Engineer: The target is 2-hydroxymuconate tautomerase from Pseudomonas: MRSVRSLREMPYIEVYDFAANVEQRRAATQEITDSLCAAYGISKDIVTLFFQRVEPDGYGHGGRFGAAAEAQRIFIKIHAYPRFDQMRRLAADAVTQAVVRAYGVPAEAIALYFIERPPSQVAHAGVLAGD

The starting nanobody, numbered straight along its chain: QVQLQESGGGLVQAGGSLRLSCAASGTIIRILANGWYRQAPGKEREFVAAILDGGGTAYADSVKGRFTISRDNAKNTVYLQMNSLKPEDTAVYYCAVNALGPGSDHVYDYWGQGTQVTVSS

A model of the two together, with the target as the first chain:
């Protein structure tokens, strides 16, 4: 039995940003994608980014709401298949620096969450990737 | 339940080459990635290279251009071709597999026993 079916990965990234302009998002798209691809050994052609603008009445931090939440944090979720720990460490550093460059914010304002799913929990065109 | 066996380590002069092999056996499971790590005396284990199920590769900066990971699916074997070796490459090299566990949705890291590579001046 042949067992060389590709596990067809389609990673995606959610970026929660604040009052970002088109140029910041254009730079973020290029730099985040390139950074993840280098760390994860993947082609940019399979990576998707979604940007979600956080309005003042949709944000809280430190128990403070809206404009009173002074330290705005850019949260990023990276959805991909599991990786070796060191690959995630490389991605964490590289993607954080990409966001620093694109948005002009300090690294301390950036949080990354890695949401790893095995192929058995991912479907493409109605078919589980682990099938 | 995957068993990993490294081979090909040894003593080599700086500038030389070695080819490490990692043969996988045991329960056949769904492999997401094969990889190589290394650990020098007094240092933490560090990432060297990985090859994904789809064939894409990733390398640590310190080995890019000198090391090549490859996989022979017919032999269930992963290779690390190491060229232009430096004394800094001296370490125990471990092969690793990132794969689904038997009968499980969980992904685990499986490790070999390690093979010594020593690069002399």
């Amino acid at each position: 039995m042949r067992s060389v079916r590709s596990l067809r990965e389609m990673p995606y990234i959610e970026v929660y940003d604040f009052a970002a302009n088109v140029e910041q998002r254009r730079a973020a798209t290029q730099e985040i994608t390139d950074s993840l691809c280098a760390a994860y050994g993947i082609s940019k052609d399979i990576v998707t980014l979604f940007f979600q603008r956080v309005e003042p009445d949709g944000y809280g931090h430190g128990g403070r709401f809206g404009a009173a939440a002074e330290a705005q944090r850019i949260f990023i979720k990276i959805h991909a298949y599991p990786r070796f720990d060191q690959m995630r460490r490389l991605a964490a550093d590289a993607v954080t620096q990409a966001v620093v460059r694109a948005y002009g914010v300090p690294a301390e304002a950036i949080a990354l969450y890695f949401i790893e799913r095995p192929p058995s929990q991912v479907a493409h065109a109605g078919v589980l990737a682990g099938d | 339940q995957v068993q990993l066996q490294e081979s090909g380590g040894g003593l080599v002069q700086a500038g030389g080459s070695l080819r490490l092999s990692c043969a996988a056996s045991g329960t056949i499971i769904r492999i997401l990635a094969n990889g190589w790590y290394r650990q020098a005396p007094g240092k933490e284990r560090e990432f060297v290279a990985a090859i994904l199920d789809g064939g894409g590769t990733a390398y640590a900066d310190s080995v890019k251009g000198r090391f090549t990971i490859s996989r022979d699916n017919a032999k269930n074997t992963v290779y690390l071709q190491m060229n232009s070796l430096k004394p800094e490459d001296t370490a125990v090299y471990y092969c690793a597999v990132n794969a689904l566990g038997p009968g499980s949705d969980h992904v685990y890291d499986y490790w070999g026993q390690g093979t010594q590579v020593t690069v002399s001046s």

Analyst: Every structure and outcome here is computed, and none has been confirmed by experiment.

Engineer: If the starting design, our incumbent, acquires R30→A/L32→Y in CDR1, which way does predicted binding move?

Analyst: Downward, by prediction. Binder R30 hydrogen-bonds to the backbone of target R5 and lies against L7, while binder L32 touches target L7, P82 and P119. The mutant has no reliable placement on the target, so I can't describe new contacts or blame either mutation alone.

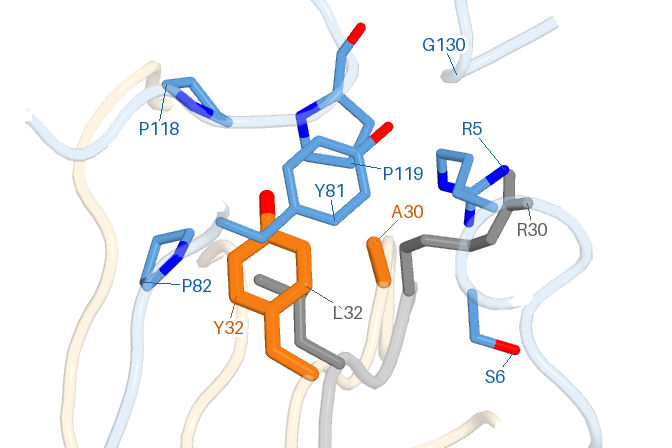
R30→A/L32→Y near target R5, P82 and P119, with old side chains in gray, new ones in orange and target residues in blue. In every panel, a dashed line is a polar contact in that particular model; the description keeps to bonds found in a majority of the models.

Engineer: Is L32→M alone predicted to bind weaker or stronger than the incumbent?

Analyst: Weaker, by prediction, and again the placement is uncertain. Methionine is still hydrophobic but more flexible, and in this background it may fit less well among target L7, P82 and P119.

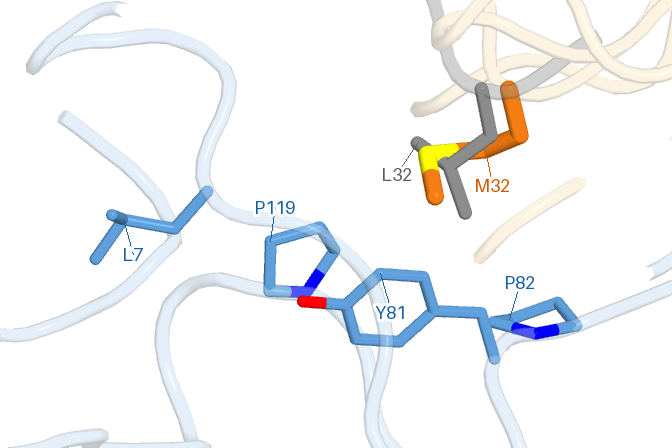
L32→M beside target L7, Y81, P82 and P119.

Engineer: What's your verdict on N98→G in CDR3?

Analyst: Unfavourable; predicted binding goes down. Binder N98 rests against target F84. Glycine removes that side chain and may loosen the loop, though without a trustworthy pose that is only an inference.

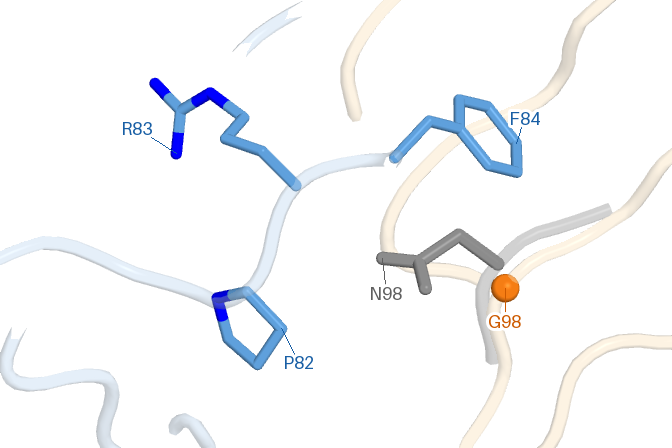
N98→G beside target P82, R83 and F84.

Engineer: Does L32→A/L52→F damage the interface?

Analyst: Yes, predicted binding suffers. Alanine shortens the side chain touching target L7 and the two prolines, while phenylalanine puts a ring where CDR2's L52 meets target R83. The mutant finds no convincing pose, and either change could be responsible.

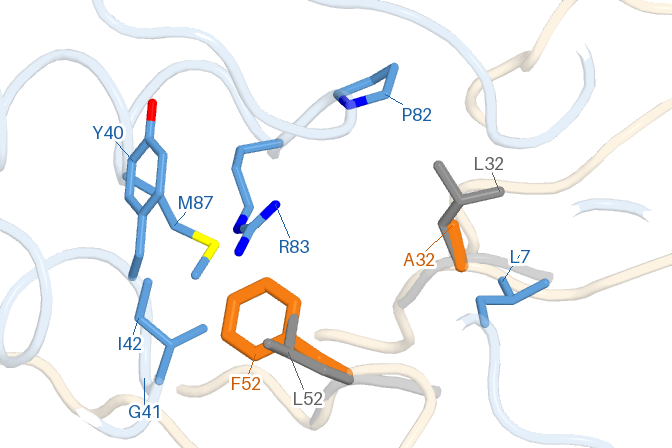
L32→A/L52→F laid onto the incumbent's pose, near target L7, P82 and R83.

Engineer: What does A33→T/L52→Q do to the modelled strength of the complex?

Analyst: It is predicted to strengthen it, making this the incumbent. CDR1's T33 keeps alanine's contact with target F84. Binder Q52 still lies against target R83, but adds hydrogen bonds to it and to the backbone of Y40, which leucine's side chain cannot make. That plausibly helps, although the mutations aren't separated. Binder R30 also shifts from target R5 and L7 toward P119 and A129.

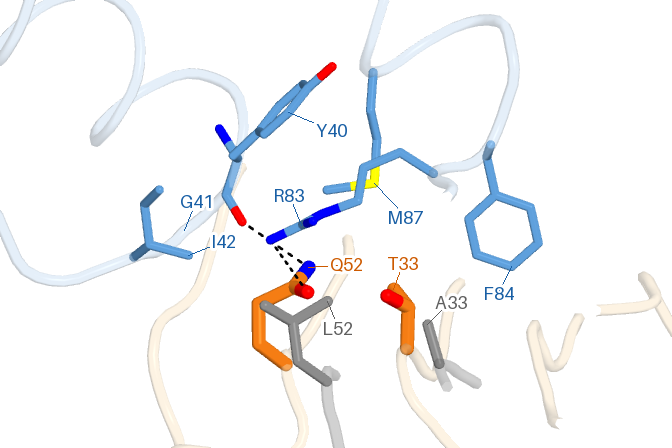
A33→T/L52→Q among target Y40, R83 and F84.

Engineer: Evaluate N98→L/H106→D in CDR3: is the predicted binder better, worse or equivalent?

Analyst: A better binder in the model, and both are carried forward. Binder L98 touches target R83 as well as F84, while binder D109 loses F84. Position 106 has no consistent contact before or after. Together with the glycine result, this suggests that 98 benefits from hydrophobic bulk, though D106 could contribute indirectly.

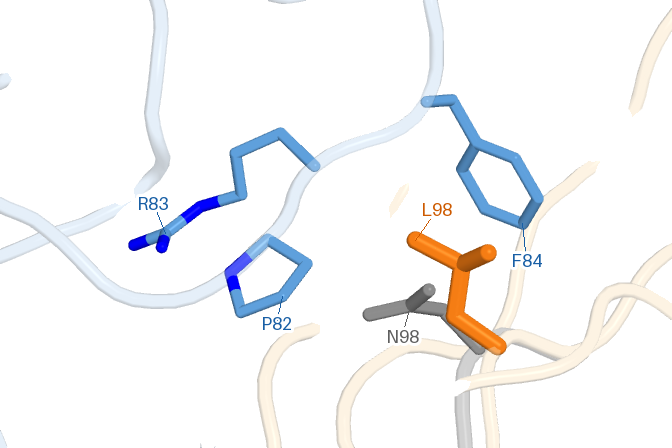
N98→L beside target P82, R83 and F84.

Engineer: Suppose the incumbent acquires A58→V in CDR2. Where does computed binding go?

Analyst: Upward, by prediction, so valine stays. Alanine only grazes target A38 through G41 and M87, whereas valine settles against A39 and Y40. Its extra methyl groups seem to fill a gap beside that helix. Elsewhere, binder V107 gains target P118, while binder F47 and L100 lose target L90 and P119, respectively.

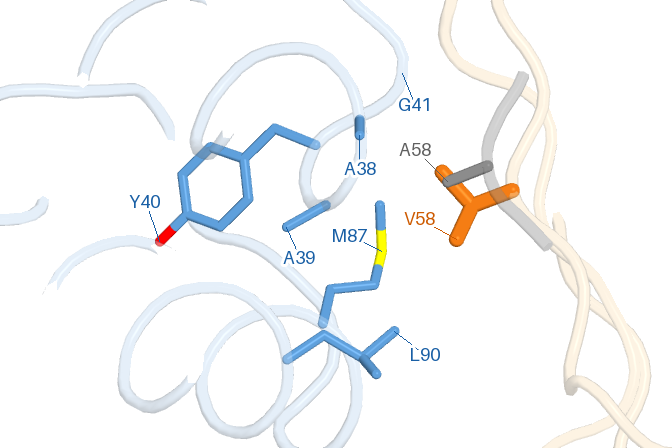
A58→V beside target A39, Y40 and M87.

Engineer: Is V58→N/D105→G expected to bind weaker or stronger?

Analyst: Much weaker, by prediction. Polar N58 gives up valine's close fit with target A39 and Y40. In CDR3, G105 keeps a backbone hydrogen bond to target S120 but loses aspartate's packing there. Binder F47 also leaves target M87. Both mutated sites lose packing, so they may share the cost.

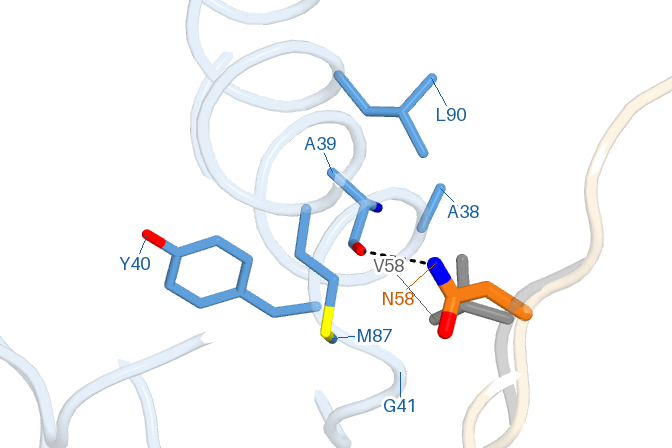
V58→N beside target A39, Y40, M87 and L90.

Engineer: Your verdict on T33→W/D53→Y/V58→I/V97→M?

Analyst: Strongly unfavourable for predicted binding. Binder W33 extends from target F84 to R83 and M87, while binder F47 and A50 lose M87. Binder I58 touches target G41 instead of A39 and Y40. CDR2's Y53 only brushes target V4, where aspartate had no steady contact, and CDR3's 97 stays marginal to F84. Added bulk may displace useful packing, but I can't single out a cause.

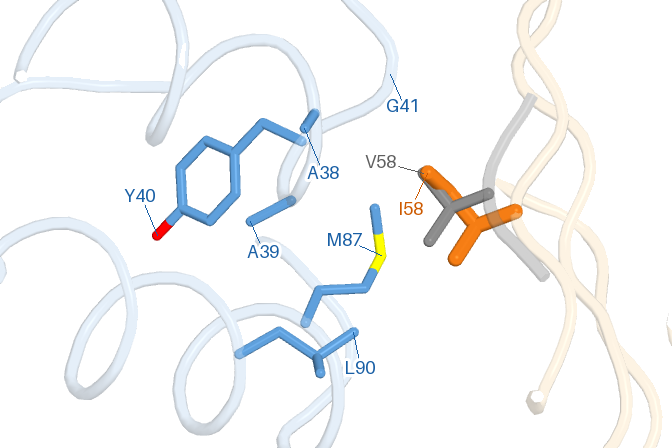
V58→I beside target A39, Y40 and G41.

Engineer: Does Q52→Y/D106→N harm the interface?

Analyst: Yes, binding is expected to suffer. Binder Y52 touches target G41 and R83, just as glutamine does in the incumbent, and 106 still has no lasting partner. The contacts don't explain the decline.

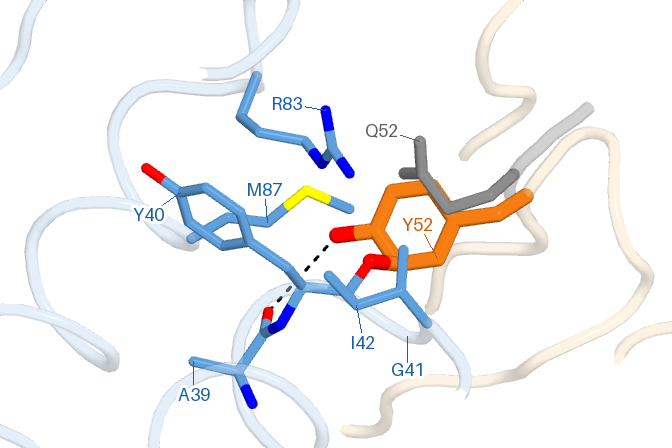
Q52→Y beside target Y40, G41 and R83.

Engineer: What does L32→I/G35→R/D53→W/A96→N do to the complex?

Analyst: It greatly weakens the modelled complex, leaving no dependable pose. In the incumbent, L32 touches target Y81 and P119, D53 has no steady partner, and G35 and A96 sit by target F84. A charged arginine and a polar asparagine could crowd that ring, but any of the mutations may contribute.

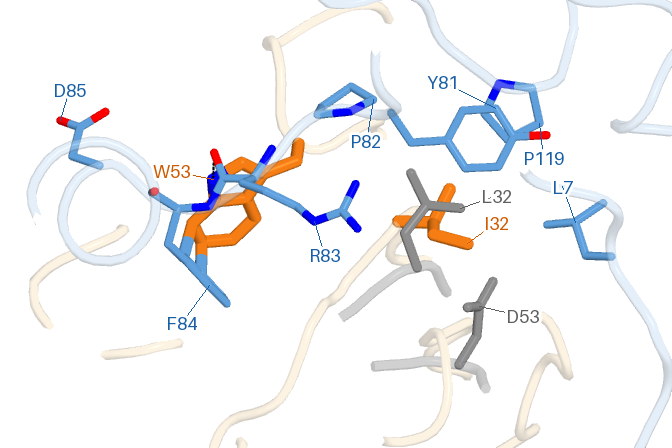
L32→I and D53→W near target L7, Y81 and P119.

Engineer: Evaluate L32→M/N34→G/V97→L/D109→E.

Analyst: A better predicted binder, and the new incumbent. Binder M32 keeps target Y81 and P119 and adds L7. CDR3's longer E109 reaches target F84, while binder 34 and 97 only skim it before and after. Binder R30 returns to target R5 and L7, and binder D53 regains L7. L32→M alone hurt the starting design, so either its effect depends on its surroundings or the other mutations outweigh it.

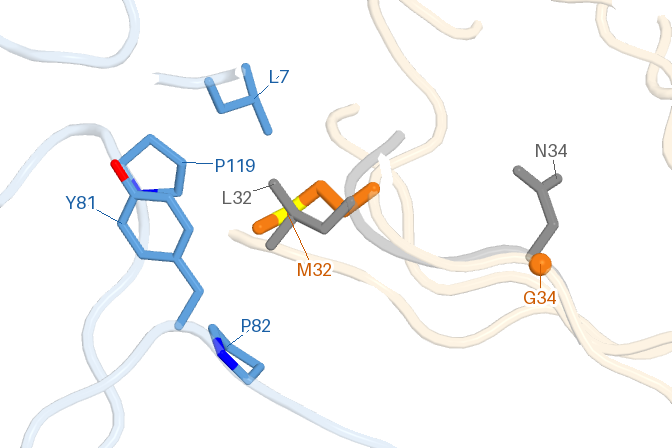
L32→M/N34→G near target L7, Y81, P82 and P119.

Engineer: With T57→V/A96→F added, which way does modelled binding move?

Analyst: Sharply downward, by prediction. CDR2's 57 hardly meets target G41 in either form. CDR3's F96 touches target F84, as alanine does, and binder W111 joins it, but binder A50 loses F84 and binder V58 loses target Y40. I suspect the large ring disturbs the fit, though it isn't tested alone.

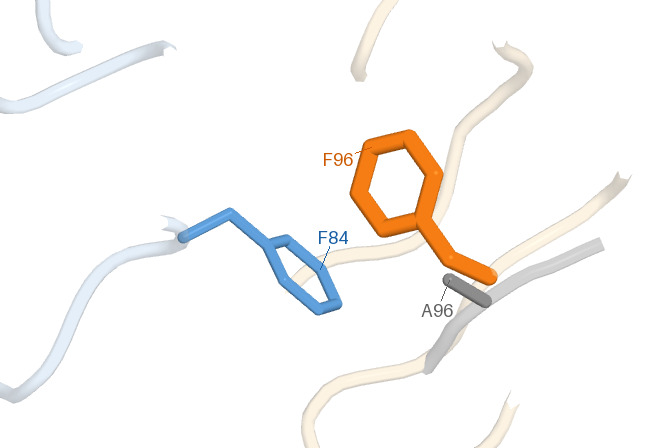
A96→F beside target F84.

Engineer: Is T33→S predicted to bind weaker or stronger?

Analyst: Probably neither; the predictions are roughly equal, and threonine stays. Serine still touches target F84, although binder E109 loses that contact. Threonine's methyl group appears dispensable.

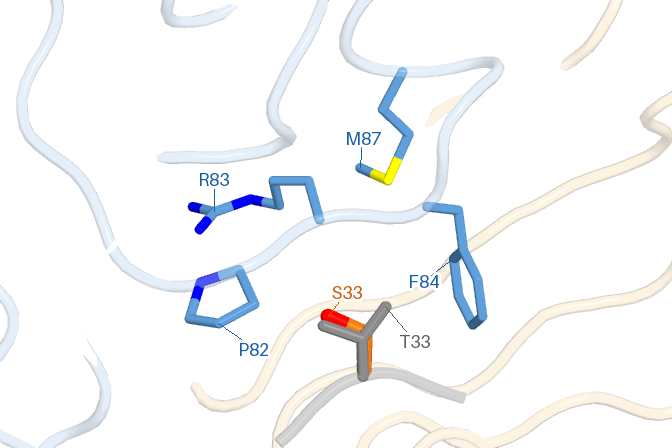
T33→S beside target R83, F84 and M87.

Engineer: What verdict does T33→W/D53→Y get as a pair?

Analyst: Very unfavourable; predicted binding falls steeply. Binder W33 spreads across target Y40, R83, F84 and M87, while binder Y53 trades target L7 for V4. Binder R30 loses its hydrogen bond to target R5, A50 loses M87, and Q52 loses G41. Tryptophan touches more residues, but the pair seems to push its neighbours out of place.

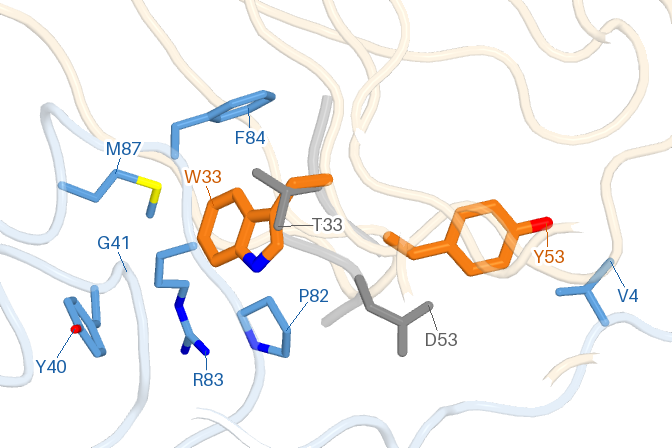
T33→W/D53→Y among target V4, Y40, R83, F84 and M87.

Engineer: Does A50→I in CDR2 damage the interface?

Analyst: Yes, modelled binding drops. Isoleucine touches target F84 and M87, like alanine. Binder Q52 gains a hydrogen bond to the backbone of target Y40 but stops packing against R83, binder V58 loses Y40, and framework Y37 loses its hydrogen bond to target D85. The larger side chain probably wedges the surfaces apart.

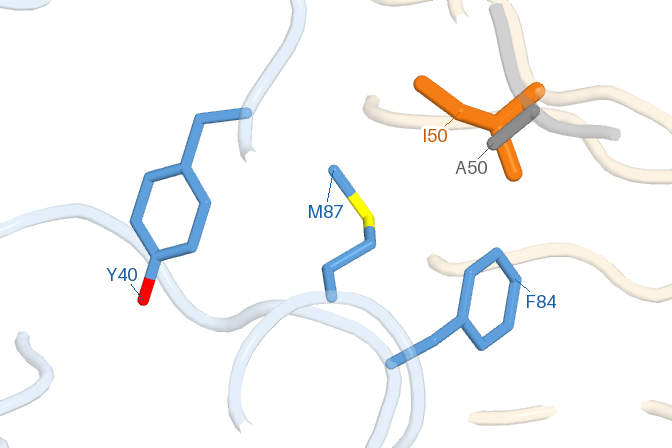
A50→I beside target Y40, F84 and M87.

Engineer: Which design is best overall?

Analyst: The incumbent carrying L32→M/A33→T/N34→G/L52→Q/A58→V/V97→L/N98→L/H106→D/D109→E. It has a confidently modelled interface and is predicted to bind far better than the start: QVQLQESGGGLVQAGGSLRLSCAASGTIIRIMTGGWYRQAPGKEREFVAAIQDGGGTVYADSVKGRFTISRDNAKNTVYLQMNSLKPEDTAVYYCALLALGPGSDDVYEYWGQGTQVTVSS

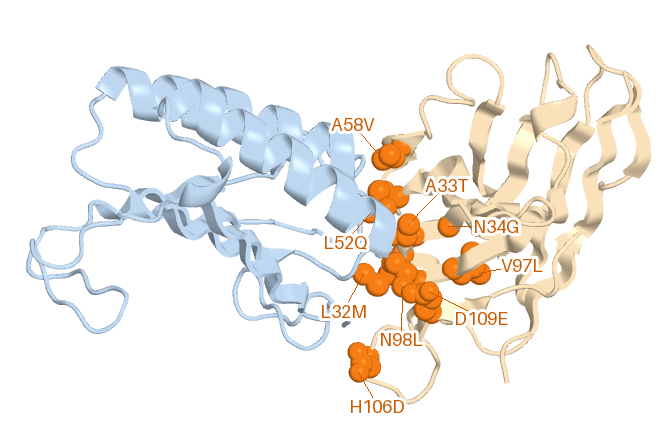
The final complex, with the target pale blue, the binder pale orange and side chains that differ from the start as orange spheres.

Engineer: So what does this target want from a binder?

Analyst: The predictions favor a close fit around target F84, supplied by binder T33, Y37, A50, A96, L98 and E109. They favor small side chains at 33, 50 and probably 96, with leucine at 98 reaching target R83 too. Beside that centre, they favor valine at 58 against target Y40 and polar glutamine at 52 against G41 and R83.

Around the edges, binder R30 hydrogen-bonds to the backbone of target R5 and S6, and hydrophobic M32 meets target L7, Y81 and P119. Binder D105, L100 and V107 cover target S120 and the nearby prolines, while framework Y37 and F47 meet target D85 and Q86.

The predictions argue against isoleucine at 50 and glycine at 98. With less certainty, since these came in combinations, they also disfavor large aromatics at 33, 52, 53 and 96, and asparagine at 58. Added bulk seems to pay where it fills a gap and leaves neighbouring contacts largely intact.